# Designing a minibinder against a pRiA4b ORF-3 family protein

The surface covered by the binder combines a hydrophobic patch on a helix with a neighbouring strand that offers backbone hydrogen bonds and arginine side chains. It belongs to a plasmid pRiA4b ORF-3 family protein from Morganellaceae, possibly one domain of a longer chain. All structures and binding effects described here are predicted by computation, and none is measured in a laboratory.

Target sequence: MPIYTVKAAIRDVSPMIWRRFRMKSDMSLGAFHFLLQFVFGWDNDHLHIFHIYGKDYDIYYEGRLSFYNDPWAVSLASFHFENRDKFTYEYDFYRHWLLDICIEAIESDSNKSTPLCLSGQG

Starting binder, 69 residues: MNEKVILEAYKALKEVAKEYGGASEDTARRFLEYLKKEGVEVIEIEFEGGTKFYFYVTSNSITAIIVKR

Co-folded model of the target and the binder:
Amino acid sequence: MPIYTVKAAIRDVSPMIWRRFRMKSDMSLGAFHFLLQFVFGWDNDHLHIFHIYGKDYDIYYEGRLSFYNDPWAVSLASFHFENRDKFTYEYDFYRHWLLDICIEAIESDSNKSTPLCLSGQG
Amino acid sequence: MNEKVILEAYKALKEVAKEYGGASEDTARRFLEYLKKEGVEVIEIEFEGGTKFYFYVTSNSITAIIVKR
Repeated sequence: MPIYTVKAAIRDVSPMIWRRFRMKSDMSLGAFHFLLQFVFGWDNDHLHIFHIYGKDYDIYYEGRLSFYNDPWAVSLASFHFENRDKFTYEYDFYRHWLLDICIEAIESDSNKSTPLCLSGQG
Repeated sequence: MNEKVILEAYKALKEVAKEYGGASEDTARRFLEYLKKEGVEVIEIEFEGGTKFYFYVTSNSITAIIVKR
């Protein structure tokens, strides 16, 4: 699976608040949601929506009808992103945190010789 | 489930990224559990200002390495 470099930035905030991730692209959209919650310090206590290529995805639990696609059923790789492709993530229906997410780089994952370079040079 | 390891990873993140508001222990637990469940071996996270976290995930442990600029 390719390795993605992904940047998520909060829209309309100055100075910019952003996080950048480098990980294998087979991460599910559901797991990616929790990554975003973790790095931005959110508590996963509000609704969220990914909007990707004209479709919406959310993690949906008891007590609400889902009209959106299941993020645990797709991986980031399944969208076949290209460099500089973008999508959005919205969280918290009363504050409307909106992240602009960009695929900044795509690298081949070739037999662990890819430098997720943990070279054990102590 | 290794709850002690999850708490140590969470504390390390909080120590470095104080201004990000501090995700709850439950959010941190879910994030780390899903990384493990999906077989993620490593993820690199960079914050504005240049601080980076590396989370290394195995079946029995999660290790966080913090690199400051």

In the starting model, the binder's two helices gather around target Phe34, Leu35 and Phe38, while its first strand pairs with the target strand at Arg20 and Arg22. Each step makes one or more replacements in the baseline, the best design so far, and is judged against it.

## 1. Leu13Met, Tyr34Phe and Ile45Met

With Leu13Met, Tyr34Phe and Ile45Met together, the design is expected to be a far weaker binder. In the baseline, Leu13 in the first helix touches target Phe38, Tyr34 in the second rests against target Phe34 and Trp72, and Ile45 in the first strand meets target Phe21, Leu35 and Val39.

The variant has no reliable placement on the target, so its contacts cannot be read. Flexible methionines may fit less well than branched side chains, but no single replacement can be blamed.

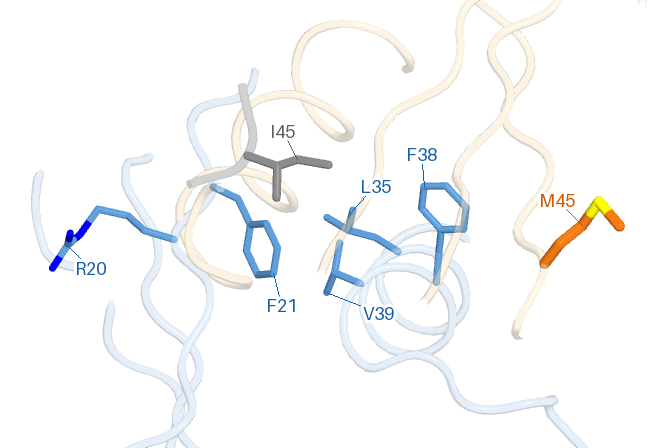
Ile45Met laid onto the earlier design's pose near target Phe21, Leu35 and Val39, with the old side chain gray, the new one orange and target residues blue. Dashes in these pictures mark polar contacts in a single prediction; a bond that most other predictions lack is treated as absent in the text.

## 2. Val42Phe

Val42Phe is expected to make a stronger binder. The valine, in the first strand, touches target Leu116, whereas the phenylalanine lies against target Ile3, Arg22 and Met23. The larger ring probably buries more nonpolar surface, including the aliphatic stem of the arginine.

Elsewhere, binder Glu48 gains a backbone hydrogen bond with target Trp18, and binder Tyr20 and Val40 reach target Arg19 and Met27, respectively. Phe42 joins the baseline.

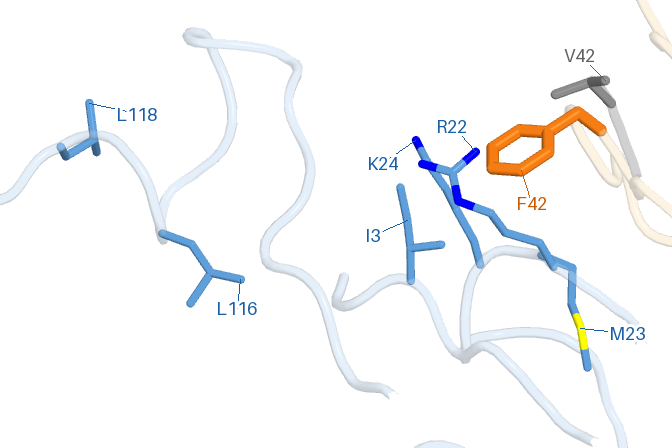
Val42Phe with target Ile3, Arg22, Met23 and Leu116.

## 3. Lys37Arg

Expected binding is about the same after Lys37Arg. This second-helix position keeps its positive charge, and neither side chain holds a steady contact with the target. A few contacts lapse elsewhere, including that of binder Phe42 with target Arg22, without evident cost. The baseline stays.

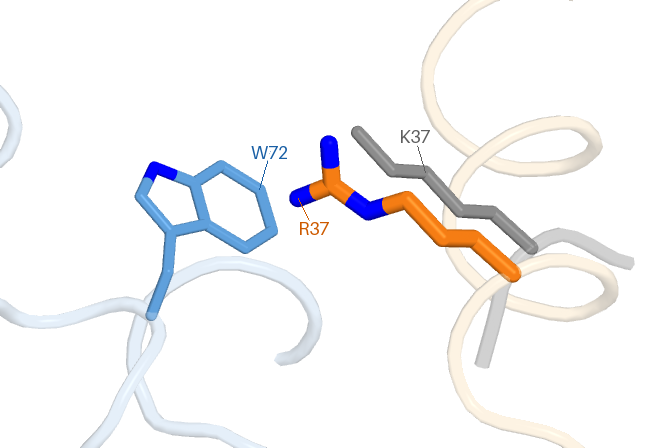
Lys37Arg near target Trp72.

## 4. Glu46Val

A weaker binder is expected from Glu46Val. Both residues, in the first strand, touch target Trp18 and share a backbone hydrogen bond with target Arg20, but only glutamate forms a salt bridge with that arginine. The bridge from binder Glu44 to target Arg22 also disappears.

Valine generally favors strands, yet charge pairing seems to matter more here. Glu46 is retained.

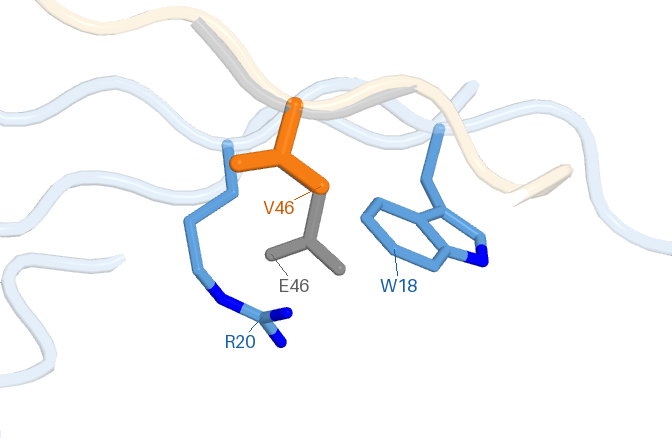
Glu46Val beside target Trp18 and Arg20.

## 5. Leu13Gly, Glu41Asp and Glu44Phe

Combining Leu13Gly, Glu41Asp and Glu44Phe gives what is expected to be a much weaker binder. The baseline has Leu13 against target Phe38, loop residue Glu41 in a salt bridge with target Lys24, and Glu44 paired with target Arg22 through both backbone and charge.

No dependable bound structure emerges. Glycine removes a hydrophobic side chain and tends to destabilize helices, while phenylalanine cannot form a salt bridge. Either could contribute, and the set is dropped.

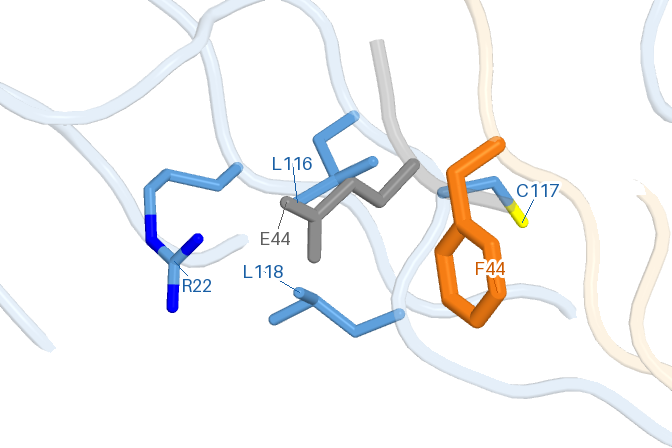
Glu44Phe with target Arg22, Leu116 and Leu118.

## 6. Phe55Ile

Phe55Ile is expected to bind about as well as the baseline. Phenylalanine reaches target Phe38 from the binder's second strand, and isoleucine has no lasting target contact. That ring contact appears dispensable, although new contacts, such as binder Ser24 with target Asp43, may compensate. Phe55 stays.

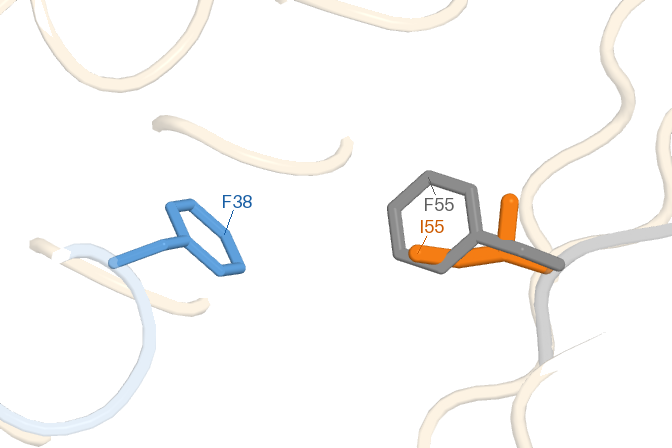
Phe55Ile near target Phe38.

## 7. Tyr34Ala, Lys37Arg and Glu48Asp

The design carrying Tyr34Ala, Lys37Arg and Glu48Asp is expected to be a stronger binder. Binder Ala34 keeps the tyrosine's contacts with target Phe34 and Trp72 and adds target Ala31. Binder Arg37 now lies against target Trp72, as does binder Glu38. In the loop after the first strand, Asp48 loses touch with target Ile17 but preserves the hydrogen bonds to target Trp18 and the salt bridge with target Arg19.

Removing the bulky tyrosine may let the helix settle closer. Lys37Arg alone made no difference in step 3, but the credit within this combination cannot be divided. All three enter the baseline.

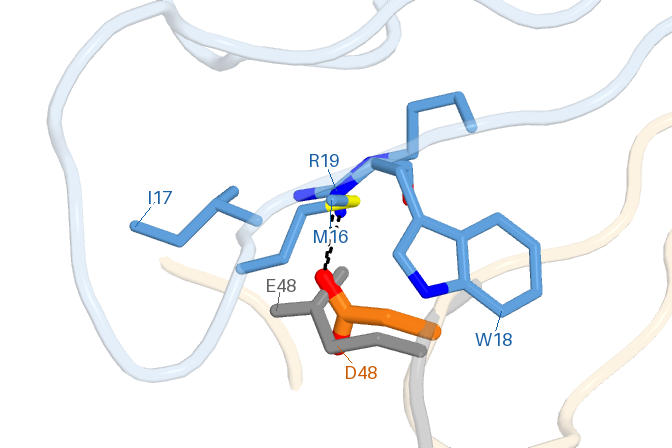
Glu48Asp with target Ile17, Trp18 and Arg19.

## 8. Gly21Ser

With Gly21Ser, the design is expected to be a far stronger binder. The glycine, in the first helix, has no steady target contact. Serine hydrogen-bonds to the backbone of target Phe38 and nestles against target Val39, while binder Arg30 gains contact with target Asn44.

Carbonyl groups near the end of a helix often lack partners, and a small hydroxyl-bearing side chain can supply one without crowding. That plausibly explains the gain. Ser21 is carried forward.

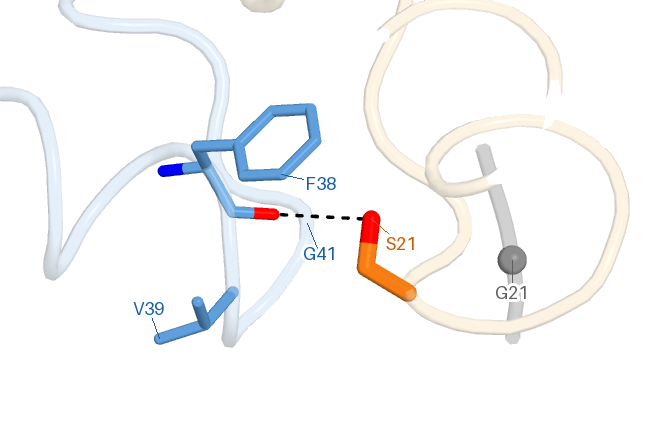
Gly21Ser, with the old binder laid onto the new pose, beside target Phe38, Val39 and Gly41.

## 9. Lys52Val

Lys52Val leaves expected binding essentially unchanged. Neither residue engages the target from this second-strand position, which probably explains why losing the charge matters little. The baseline keeps lysine.

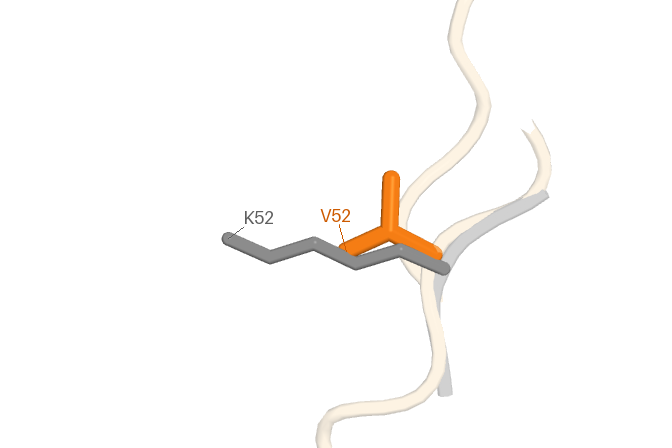
Lys52Val, with no target residue close enough to draw.

## 10. Lys68Arg

Neither a stronger nor a weaker binder is expected from Lys68Arg. The replacement preserves charge near the binder's C terminus, with no persistent target contact before or after. It is not adopted.

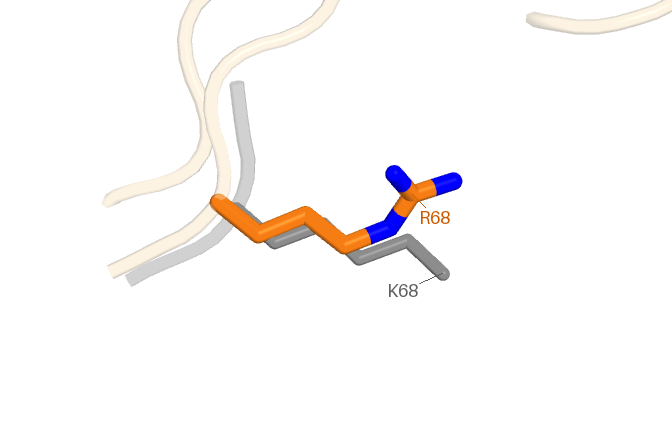
Lys68Arg, with no target residue near enough to show.

## 11. Glu41Pro

The Glu41Pro variant is expected to be a comparable binder. In the current baseline, the glutamate only grazes target Lys24. Proline rests against that lysine, and binder Val40 regains contact with target Met27, while binder Glu38 loses target Ala31. The loop seems to tolerate a rigid, uncharged residue without benefiting, so Glu41 stays.

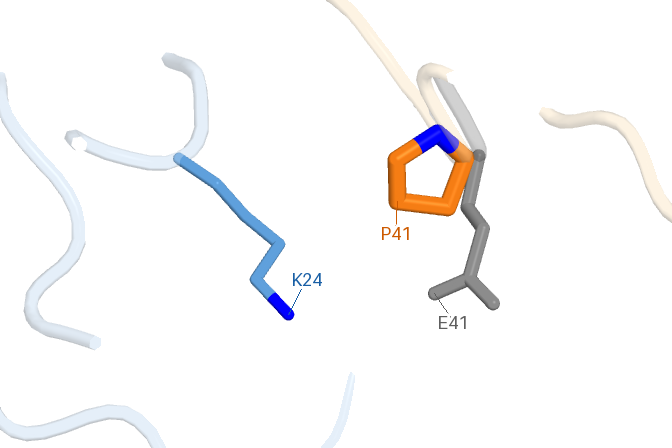
Glu41Pro beside target Lys24.

## 12. Lys18Arg

After Lys18Arg, predicted binding hardly moves. Both side chains are positive, and neither finds a regular target partner from this part of the first helix. The baseline is unchanged.

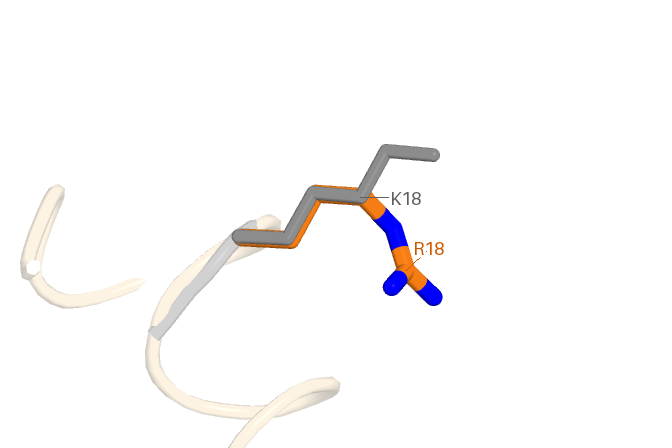
Lys18Arg, with no target residue within drawing range.

## 13. Ile6Val

Ile6Val is expected to yield a binder of similar strength. It trims a methylene group from a first-helix residue that has no stable target contact in either form. Ile6 is kept.

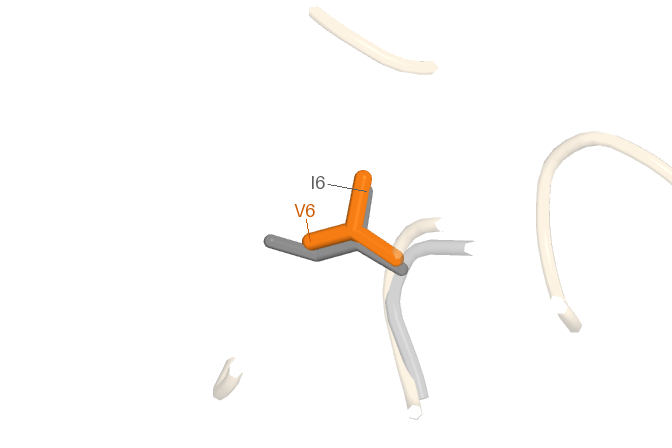
Ile6Val, with no target residue close enough to appear.

## 14. Glu8Arg, Glu41Pro and Ile43Leu

Together, Glu8Arg, Glu41Pro and Ile43Leu are expected to produce a weaker binder. Position 8, in the first helix, reverses charge without engaging the target. Pro41 again meets target Lys24, and Leu43, in the first strand, keeps the isoleucine's contacts with target Met23 and Leu35.

The contacts do not explain the loss. Proline alone was neutral, which points toward the other replacements or the combination. None is adopted.

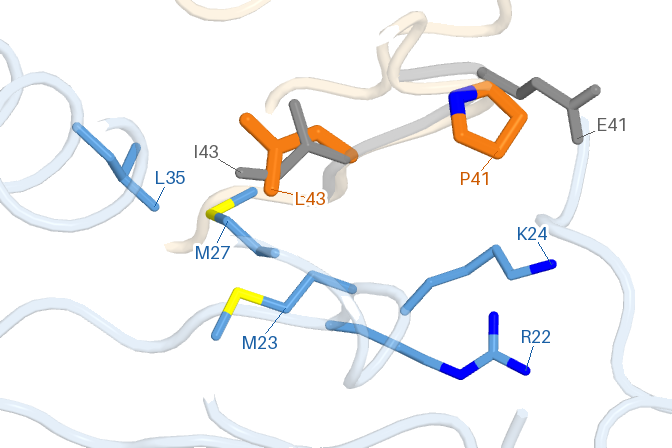
Ile43Leu and Glu41Pro with target Met23, Lys24 and Leu35.

## 15. Glu41Asp

No real change in binding is expected with Glu41Asp. The shorter acid forms a salt bridge with target Lys24, which the glutamate only brushes. Salt bridges exposed to water often contribute little, and that may be the case here. The baseline keeps Glu41.

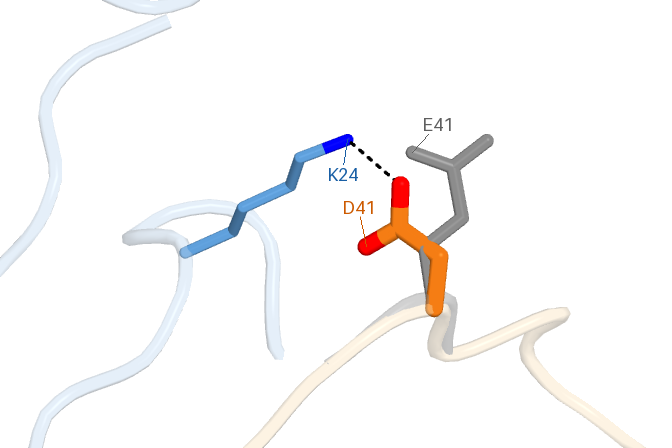
Glu41Asp next to target Lys24.

## 16. Ala23His

Ala23His is expected to be a much weaker binder. Alanine, in the loop between the helices, touches target Phe38, and histidine touches target Gly41 as well. However, binder Ser21 loses both its hydrogen bond to target Phe38 and its contact with target Val39, and binder Arg30 leaves target Asn44.

These are the very interactions gained in step 8, suggesting that the bulky ring pushes this part of the binder out of place. Ala23 stays.

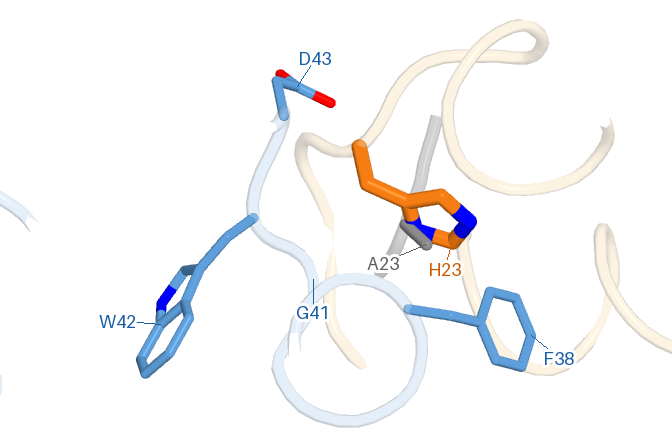
Ala23His with target Phe38, Gly41, Trp42 and Asp43.

## 17. Ala28Val, Glu38Asp and Ile43Leu

A weaker binder is expected when Ala28Val, Glu38Asp and Ile43Leu are combined. In the second helix, Val28 still touches target Phe38, and Asp38 keeps the hydrogen bonds to target Ser28 but no longer reaches target Trp72. Leu43 retains target Met23 and Leu35.

Packing around target Phe38 shifts, with binder Val16 and Ala23 losing contact and binder Ala17 and Ile45 gaining it. Crowding by valine or the shorter reach of aspartate could be responsible. Ile43Leu also appears in step 14, but is never tested alone. The baseline stands.

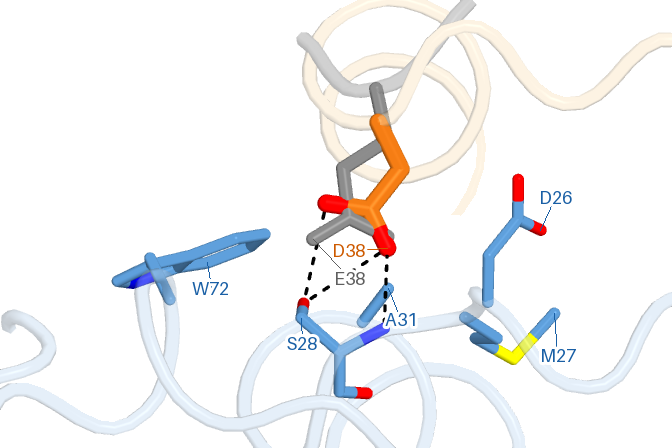
Glu38Asp with target Ser28, Ala31 and Trp72.

## What this target wants from a binder

The best design comes from step 8 and carries Gly21Ser, Tyr34Ala, Lys37Arg, Val42Phe and Glu48Asp. It is expected to be a far stronger binder than the starting design, and its interface is modelled with confidence.

Final sequence: MNEKVILEAYKALKEVAKEYSGASEDTARRFLEALKREGVEFIEIEFDGGTKFYFYVTSNSITAIIVKR

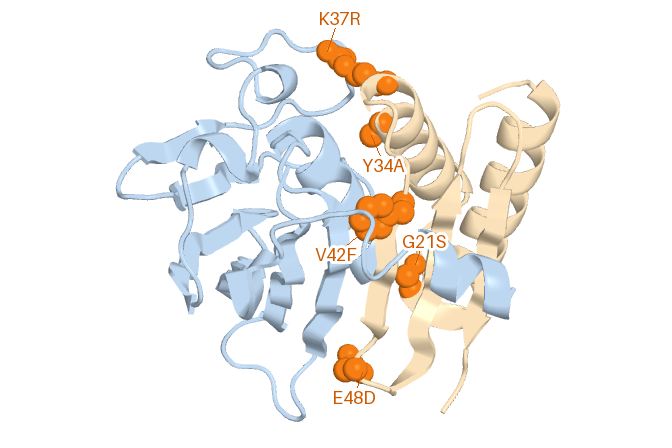
The final complex, with the target pale blue, the binder pale orange and side chains that differ from the start as orange spheres.

On the target helix, the predictions favor a close hydrophobic fit. Binder Leu13, Val16, Ala28 and Phe31 surround target Phe38, and binder Ile43 and Ile45 cover target Leu35. Beside this cluster, they favor a small hydrogen-bonding serine at binder position 21 and a small residue at 23. Binder Ala34, Arg37 and Glu38 meet target Trp72, with Glu38 also hydrogen-bonding to target Ser28, although their separate contributions are unresolved.

Along the target strand, the predictions favor backbone pairing, an aromatic ring at binder position 42, and acids at 44, 46 and 48 facing target Arg22, Arg20 and Arg19. Position 46 gives the clearest evidence for keeping the charge.

The predictions argue against bulk at binder position 23 and against losing the acid at 46, and more tentatively against altering Leu13 or Ile43, which change only in combinations. The single replacements tried at binder positions 6, 18, 41, 52, 55 and 68 offer no predicted gain, even where they add a contact.